Designing a minibinder for a bacterial N-acetyltransferase

The target is an N-acetyltransferase from Candidatus Phosphoribacter hodrii, possibly just one domain of it. The site combines a strand near its N-terminus, an alanine-rich helix face and an acidic loop.

Target sequence: MTDVLVRPAIPSDALGIAAIYDAAVLHSVATFEDTPPGPERWLDKLAHSGMGDHVVVAVDPSAPDGDGDVEHVVGFAYSSAFRPRAAYRFTREWSVYVTEGARGRGVGGSLYAAVEALCRADGIRVIIGVVAQPNPASNALHERLGFRAAGELDGVGFKFDRWLGIRFYQRDLA

Starting binder, 71 residues: DKKLEYWLEPVDIVEASVDKAMKRGASEEKILKFIKRFMKFVKAAGADSDEVIKKIEKVEKKVKEYYKKKQ

Co-folded model of the target and the binder:
Amino acid sequence: MTDVLVRPAIPSDALGIAAIYDAAVLHSVATFEDTPPGPERWLDKLAHSGMGDHVVVAVDPSAPDGDGDVEHVVGFAYSSAFRPRAAYRFTREWSVYVTEGARGRGVGGSLYAAVEALCRADGIRVIIGVVAQPNPASNALHERLGFRAAGELDGVGFKFDRWLGIRFYQRDLA
Amino acid sequence: DKKLEYWLEPVDIVEASVDKAMKRGASEEKILKFIKRFMKFVKAAGADSDEVIKKIEKVEKKVKEYYKKKQ
């Protein structure tokens, strides 16, 4: 039974978030970023978030705290601009990352629910997921959350000496 | 005005997560510790209006009542 607890991220979470994200950068296609940005990326995002931009964490209250009573992050999610031009401002892209040991316990869905609720409060109308392919786990998650497949682009990313496609998923909040 | 509503929504996120954890049998002690840490963050961020504080305290009260019934 998973008893993770979800809350908005705070600055002390930046190291735990970075550990998860940077592993995904180095070892997966879940992000097309190829150089780990480290914790400064997440400190900067927290300091400069606007309306519709949220970072949430799932913490495991059963795990030992880190230095300074820092809670143990087992997953995180965030929303960000879908595209830079102003007409897109009511659409957000979201992403989620869950550690291997916490997968299969509904953590991704709990993180999404938090992102969605915060986005609704900001007046966001559409959430987009962009999923590198293949990724059966992320595809299944988006389907369970009520996203619809909204298109594919083939060969638009290059990582690990492979050409990679993406699938768009769309969820309308209005 | 939207900033006031924004500070209330983070408490709603926490409450929803706490409700789910209680129904799944999570430890009262660990849930209360999580809520107390969230309260500390809210105060440190300067987001501790009377309304936000009372809302967090209501979540704490709900947790204590839930586990009191399970004695």

All structures and effects of edits here come from computational prediction, not from measurement.

At the start, binder helix 1 lays P10 and I13 against target L118, while its S17 hydrogen-bonds to the backbone of target V6. Helix 2 rests F34 on target L5, R7 and V59, and reaches the acidic loop with K33 and R37.

1. The first candidate is R37Y, and the predicted verdict is strongly destabilizing for binding. Binder R37 forms salt bridges with target D65 and E71 and also packs against E71. With tyrosine there, the binder has no reliable placement. The likely reason is that a neutral ring cannot replace arginine's charge pairing with the loop.

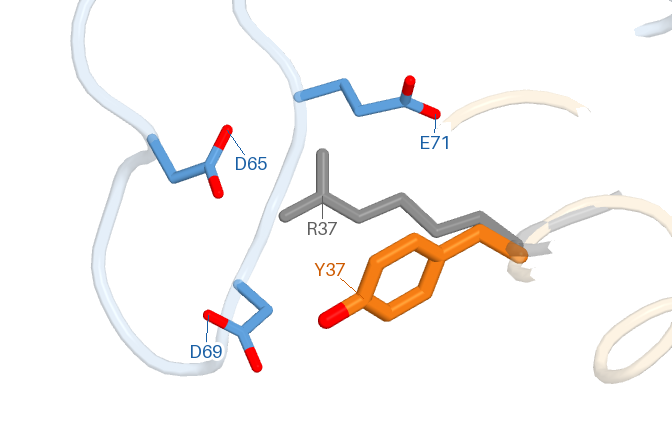
R37Y laid onto the earlier design's pose near target D65, D69 and E71, with the old side chain gray, the new one orange and target residues blue. In every panel, a dashed line is a polar contact in that particular model; the discussion ignores those that don't recur across predictions.

2. Predicted affinity after I31Y and F41L is greatly reduced from the starting design. Both sit in helix 2, where F41 lies against target I10 and I31 has no steady target contact. The edited binder cannot be placed with confidence. Losing the ring at 41 or adding bulk at 31 could be responsible.

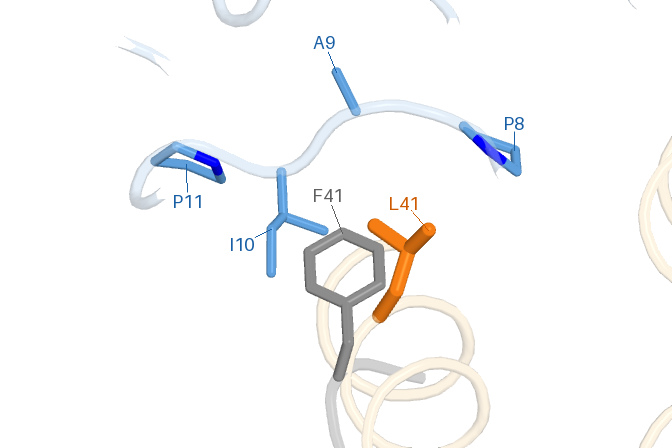
F41L beside target P8, A9, I10 and P11.

3. The sequence containing R37I and F38M is predicted to bind far more loosely than the start. Isoleucine cannot make the salt bridges to target D65 and E71, and methionine replaces a helix 2 ring that only grazes target P8. No dependable pose emerges. This fits a need for positive charge at 37, though F38M may contribute.

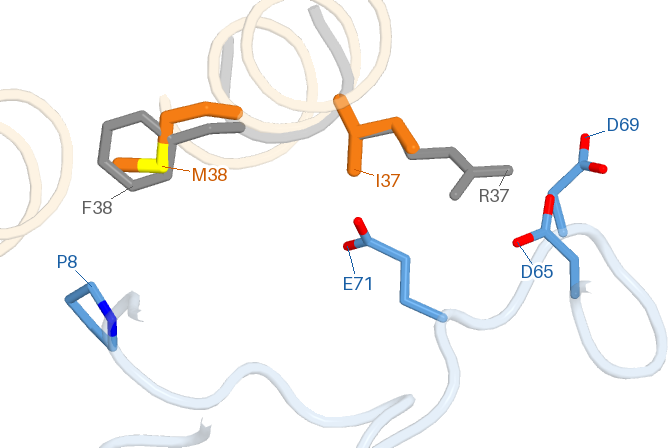
R37I and F38M laid onto the earlier design's pose, with target P8, D65, D69 and E71.

4. Consider K20E, which leaves predicted binding about where it was. This helix 1 position gives up its hydrogen bond to target S110, and binder K30 loses its bond to target S62. Meanwhile, binder A21 meets target L5 and binder R37 bonds to the backbone of target G68. These changes may offset each other, and the starting design stays.

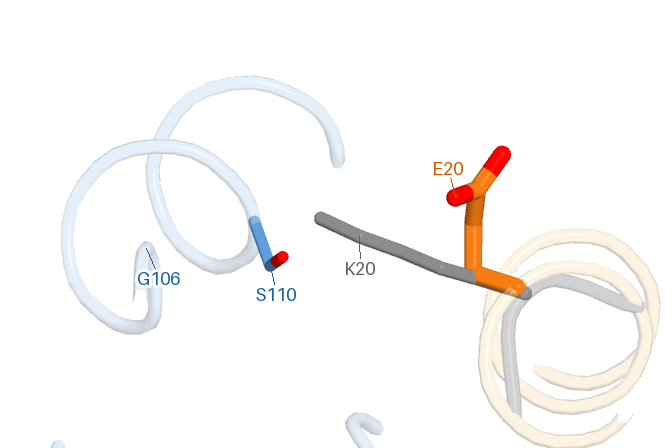
K20E near target G106 and S110.

5. Relative to the best design so far, P10L with E65D makes the predicted interaction stronger. Binder P10 touches target P8 and L118, whereas leucine sits on target A114 and L118. The pose shifts, bringing binder K3 onto target A121 and binder Y6 onto target R120 and A121, while binder E9, I13 and V14 lose contact with target A121, L118 and R7, respectively. Leucine plausibly suits both the nonpolar patch and its own helix better than proline. Binder position 65, in helix 3, has no steady target contact before or after, but the effects are not separated. Both edits carry forward.

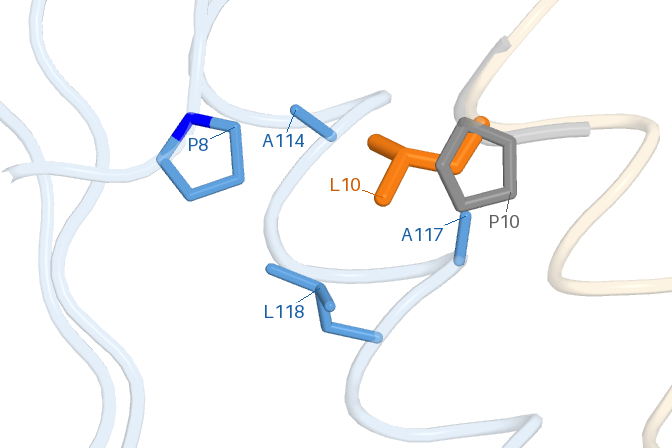
P10L with the old binder laid onto the new pose, near target P8, A114, A117 and L118.

6. The next candidate is K20Y, and the computed verdict is strongly destabilizing for binding. In the shifted pose, binder K20 lies against target D3, and tyrosine does too, so the contacts do not explain the drop. Losing a positive charge near aspartate might matter now, although glutamate is tolerated here in the earlier pose.

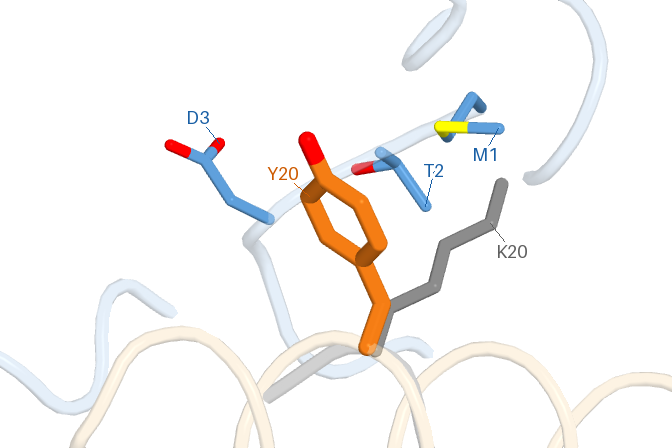
K20Y beside target M1, T2 and D3.

7. Expected affinity after Y6M is sharply reduced. In the best design so far, this helix 1 tyrosine covers target R120 and A121, and with methionine the binding arrangement becomes uncertain. A broad, rigid ring probably fits this part of the target helix better than a flexible chain.

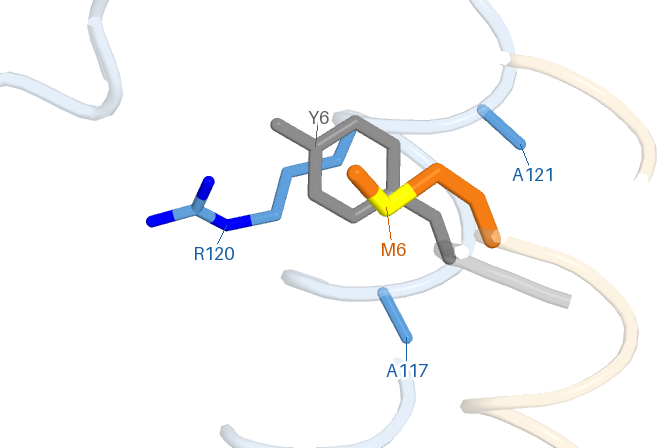
Y6M beside target A117, R120 and A121.

8. The sequence containing R24S is modelled as binding more tightly. At the end of helix 1, arginine simply leans on target D3. Serine touches target T2 and D3 and hydrogen-bonds to the D3 backbone, while binder K30 moves its packing from target P61 to D65. A short hydroxyl side chain seems well suited to approaching exposed backbone. R24S is kept.

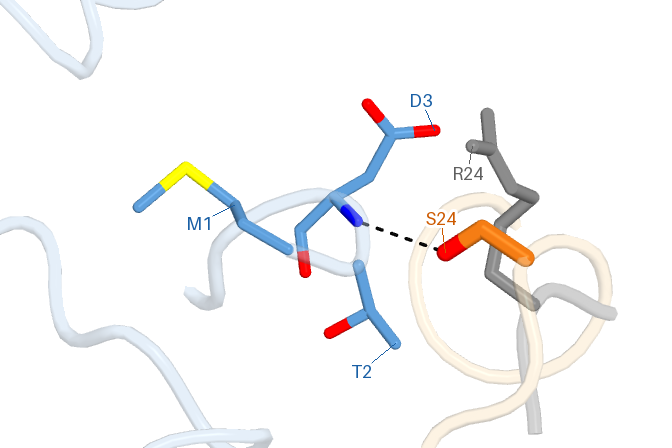
R24S beside target M1, T2 and D3.

9. Consider E9D with I31R, which together greatly worsen predicted binding. Binder E9, in helix 1, sits near the like charge of target E116, and binder I31 just brushes target L5. The candidate yields no trustworthy pose. Aspartate keeps the negative charge, and arginine brings a charge toward a nonpolar spot, but neither edit can be blamed alone.

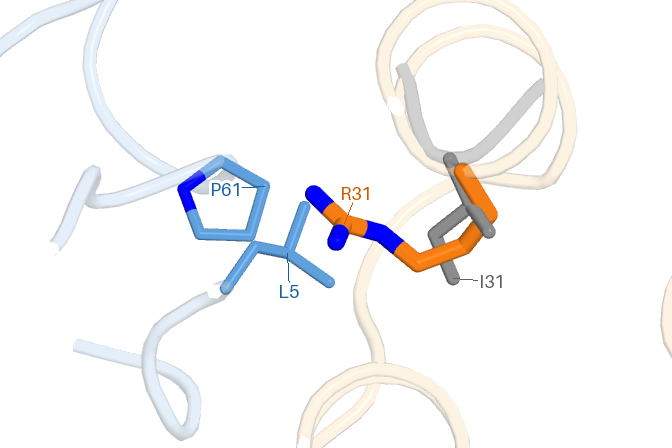
I31R laid onto the earlier design's pose, near target L5 and P61.

10. Compared with the best design so far, G25T and I31V make the modelled interaction weaker. Binder position 25, in the loop after helix 1, trades a faint touch on target T2 for one on target S62, and valine at 31 no longer reaches target L5. Binder S24 loses its contact with target T2 and its backbone hydrogen bond. Binder K30 returns from target D65 to P61, and binder K33 picks up target D69. The turn may need glycine's flexibility, though the shorter valine could also matter.

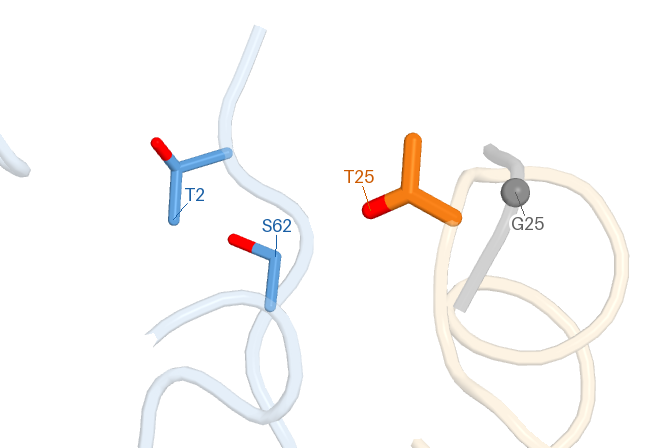
G25T near target T2 and S62.

11. This candidate pairs L10D with S17L, and the predicted verdict is heavily destabilizing for binding. Binder L10 lies on target A114 and L118, while binder S17 fits against target L5 and V6 and bonds to the V6 backbone. No convincing complex is found after the edits. Either could explain that, since aspartate puts charge on a nonpolar patch and leucine is bulkier than serine and lacks its hydroxyl.

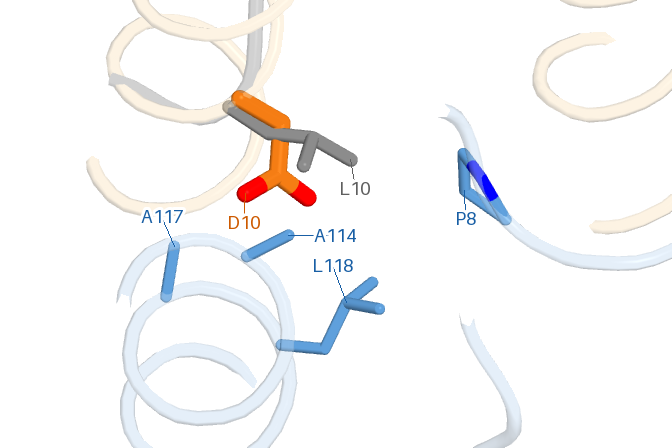
L10D laid onto the earlier design's pose, with target P8, A114, A117 and L118.

12. Computed affinity after K3R is essentially unchanged. Near the start of helix 1, lysine and arginine both rest on target A121, presumably because either long side chain offers a similar surface. The edit is not kept.

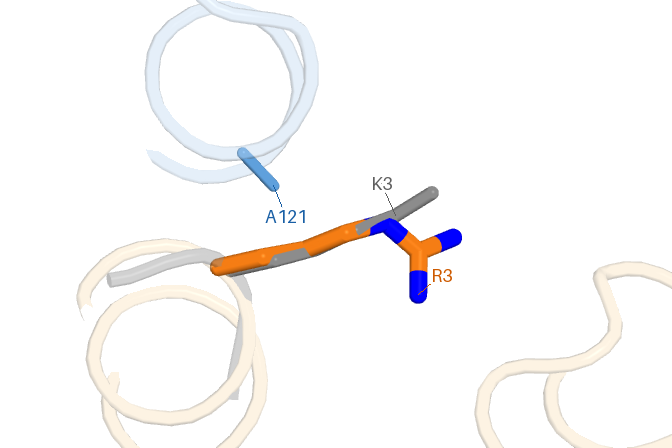
K3R beside target A121.

13. The sequence containing A26H is expected to bind much more loosely. This binder loop alanine nestles against target T2 and P61. Histidine hydrogen-bonds to target D3 and touches target P61 and S62, and binder K30 also gains P61. However, binder K20 loses target D3, and binder S24 loses target T2 and its backbone bond. The larger ring appears to disrupt more than its new contacts repay.

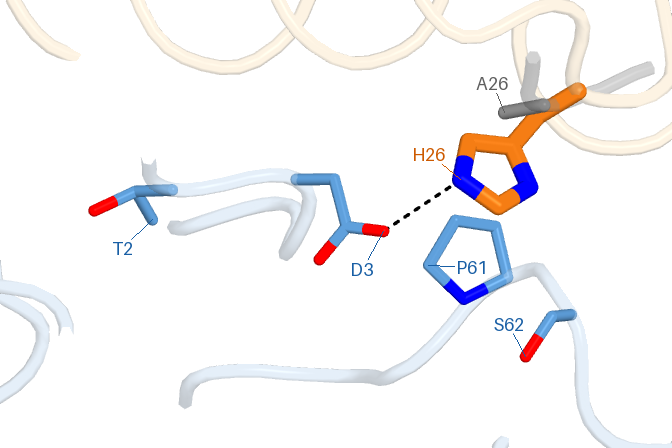
A26H among target T2, D3, P61 and S62.

14. Consider F34T, which improves predicted binding. In helix 2, phenylalanine spans target L5, V6, R7 and V59, whereas threonine keeps only L5 and R7. Elsewhere, binder W7, K30 and I31 gain packing on target A121, P61 and L5, respectively. The smaller side chain may let both helices settle against the target. F34T is kept.

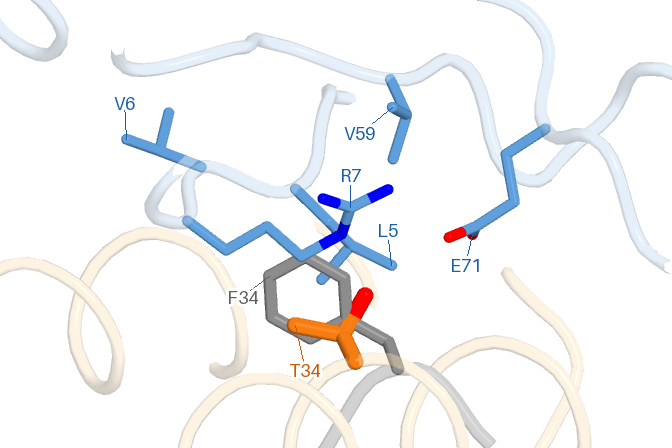
F34T beside target L5, V6, R7, V59 and E71.

15. Against the best design so far, V18E with F38L makes the predicted interaction weaker. Position 18 in helix 1 still meets target L5, and position 38 in helix 2 still meets target P8. The losses are elsewhere, as binder S24, K30 and T34 stop packing against target D3, D65 and L5, respectively. A charge beside leucine or the missing ring could unsettle the fit.

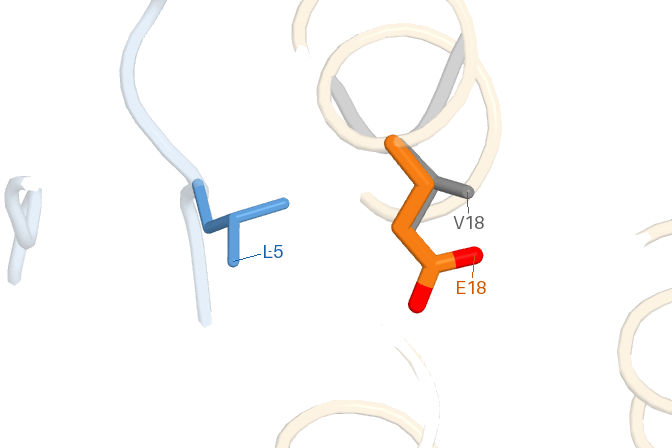
V18E beside target L5.

The best design overall carries P10L, R24S, F34T and E65D. Its predicted binding is far better than the starting design's, and its interface is modelled with confidence.

Final sequence: DKKLEYWLELVDIVEASVDKAMKSGASEEKILKTIKRFMKFVKAAGADSDEVIKKIEKVEKKVKDYYKKKQ

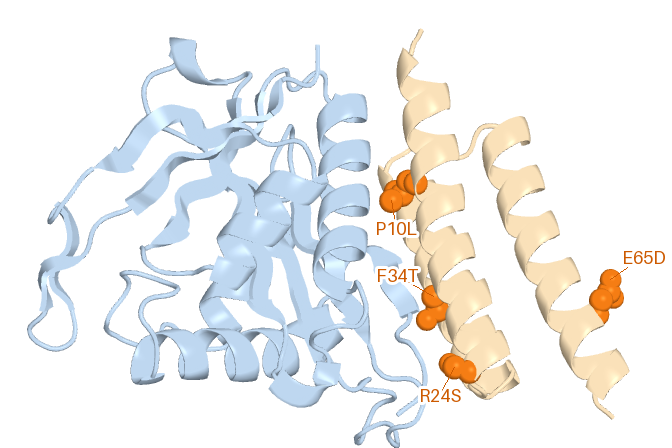
The whole final complex, with the target pale blue, the binder pale orange and side chains that differ from the start as orange spheres.

For the target helix, the predictions favor nonpolar and aromatic side chains along binder helix 1. Binder L10 and I13 cover the patch around target A114, and binder Y6 and W7 gather around target A121, with Y6 the best supported by an isolated edit. Position 3 accepts lysine or arginine. Along the target's N-terminal stretch, the favored design uses serines at binder 17 and 24 to bond to backbone, and surrounds target L5 with binder V18, A21 and I31.

On binder helix 2, the predictions favor threonine over phenylalanine at 34 and positive charge toward the acidic loop, especially R37, accompanied by K30 and K33. Binder F38 and F41 cover target P8, though neither is tested alone. The predictions argue against removing the charge at 37, placing tyrosine at 20 or putting a bulky ring at 26. Less certainly, because those edits come in pairs, they also disfavor replacing G25 or adding charge at the nonpolar binder positions 10, 18 and 31.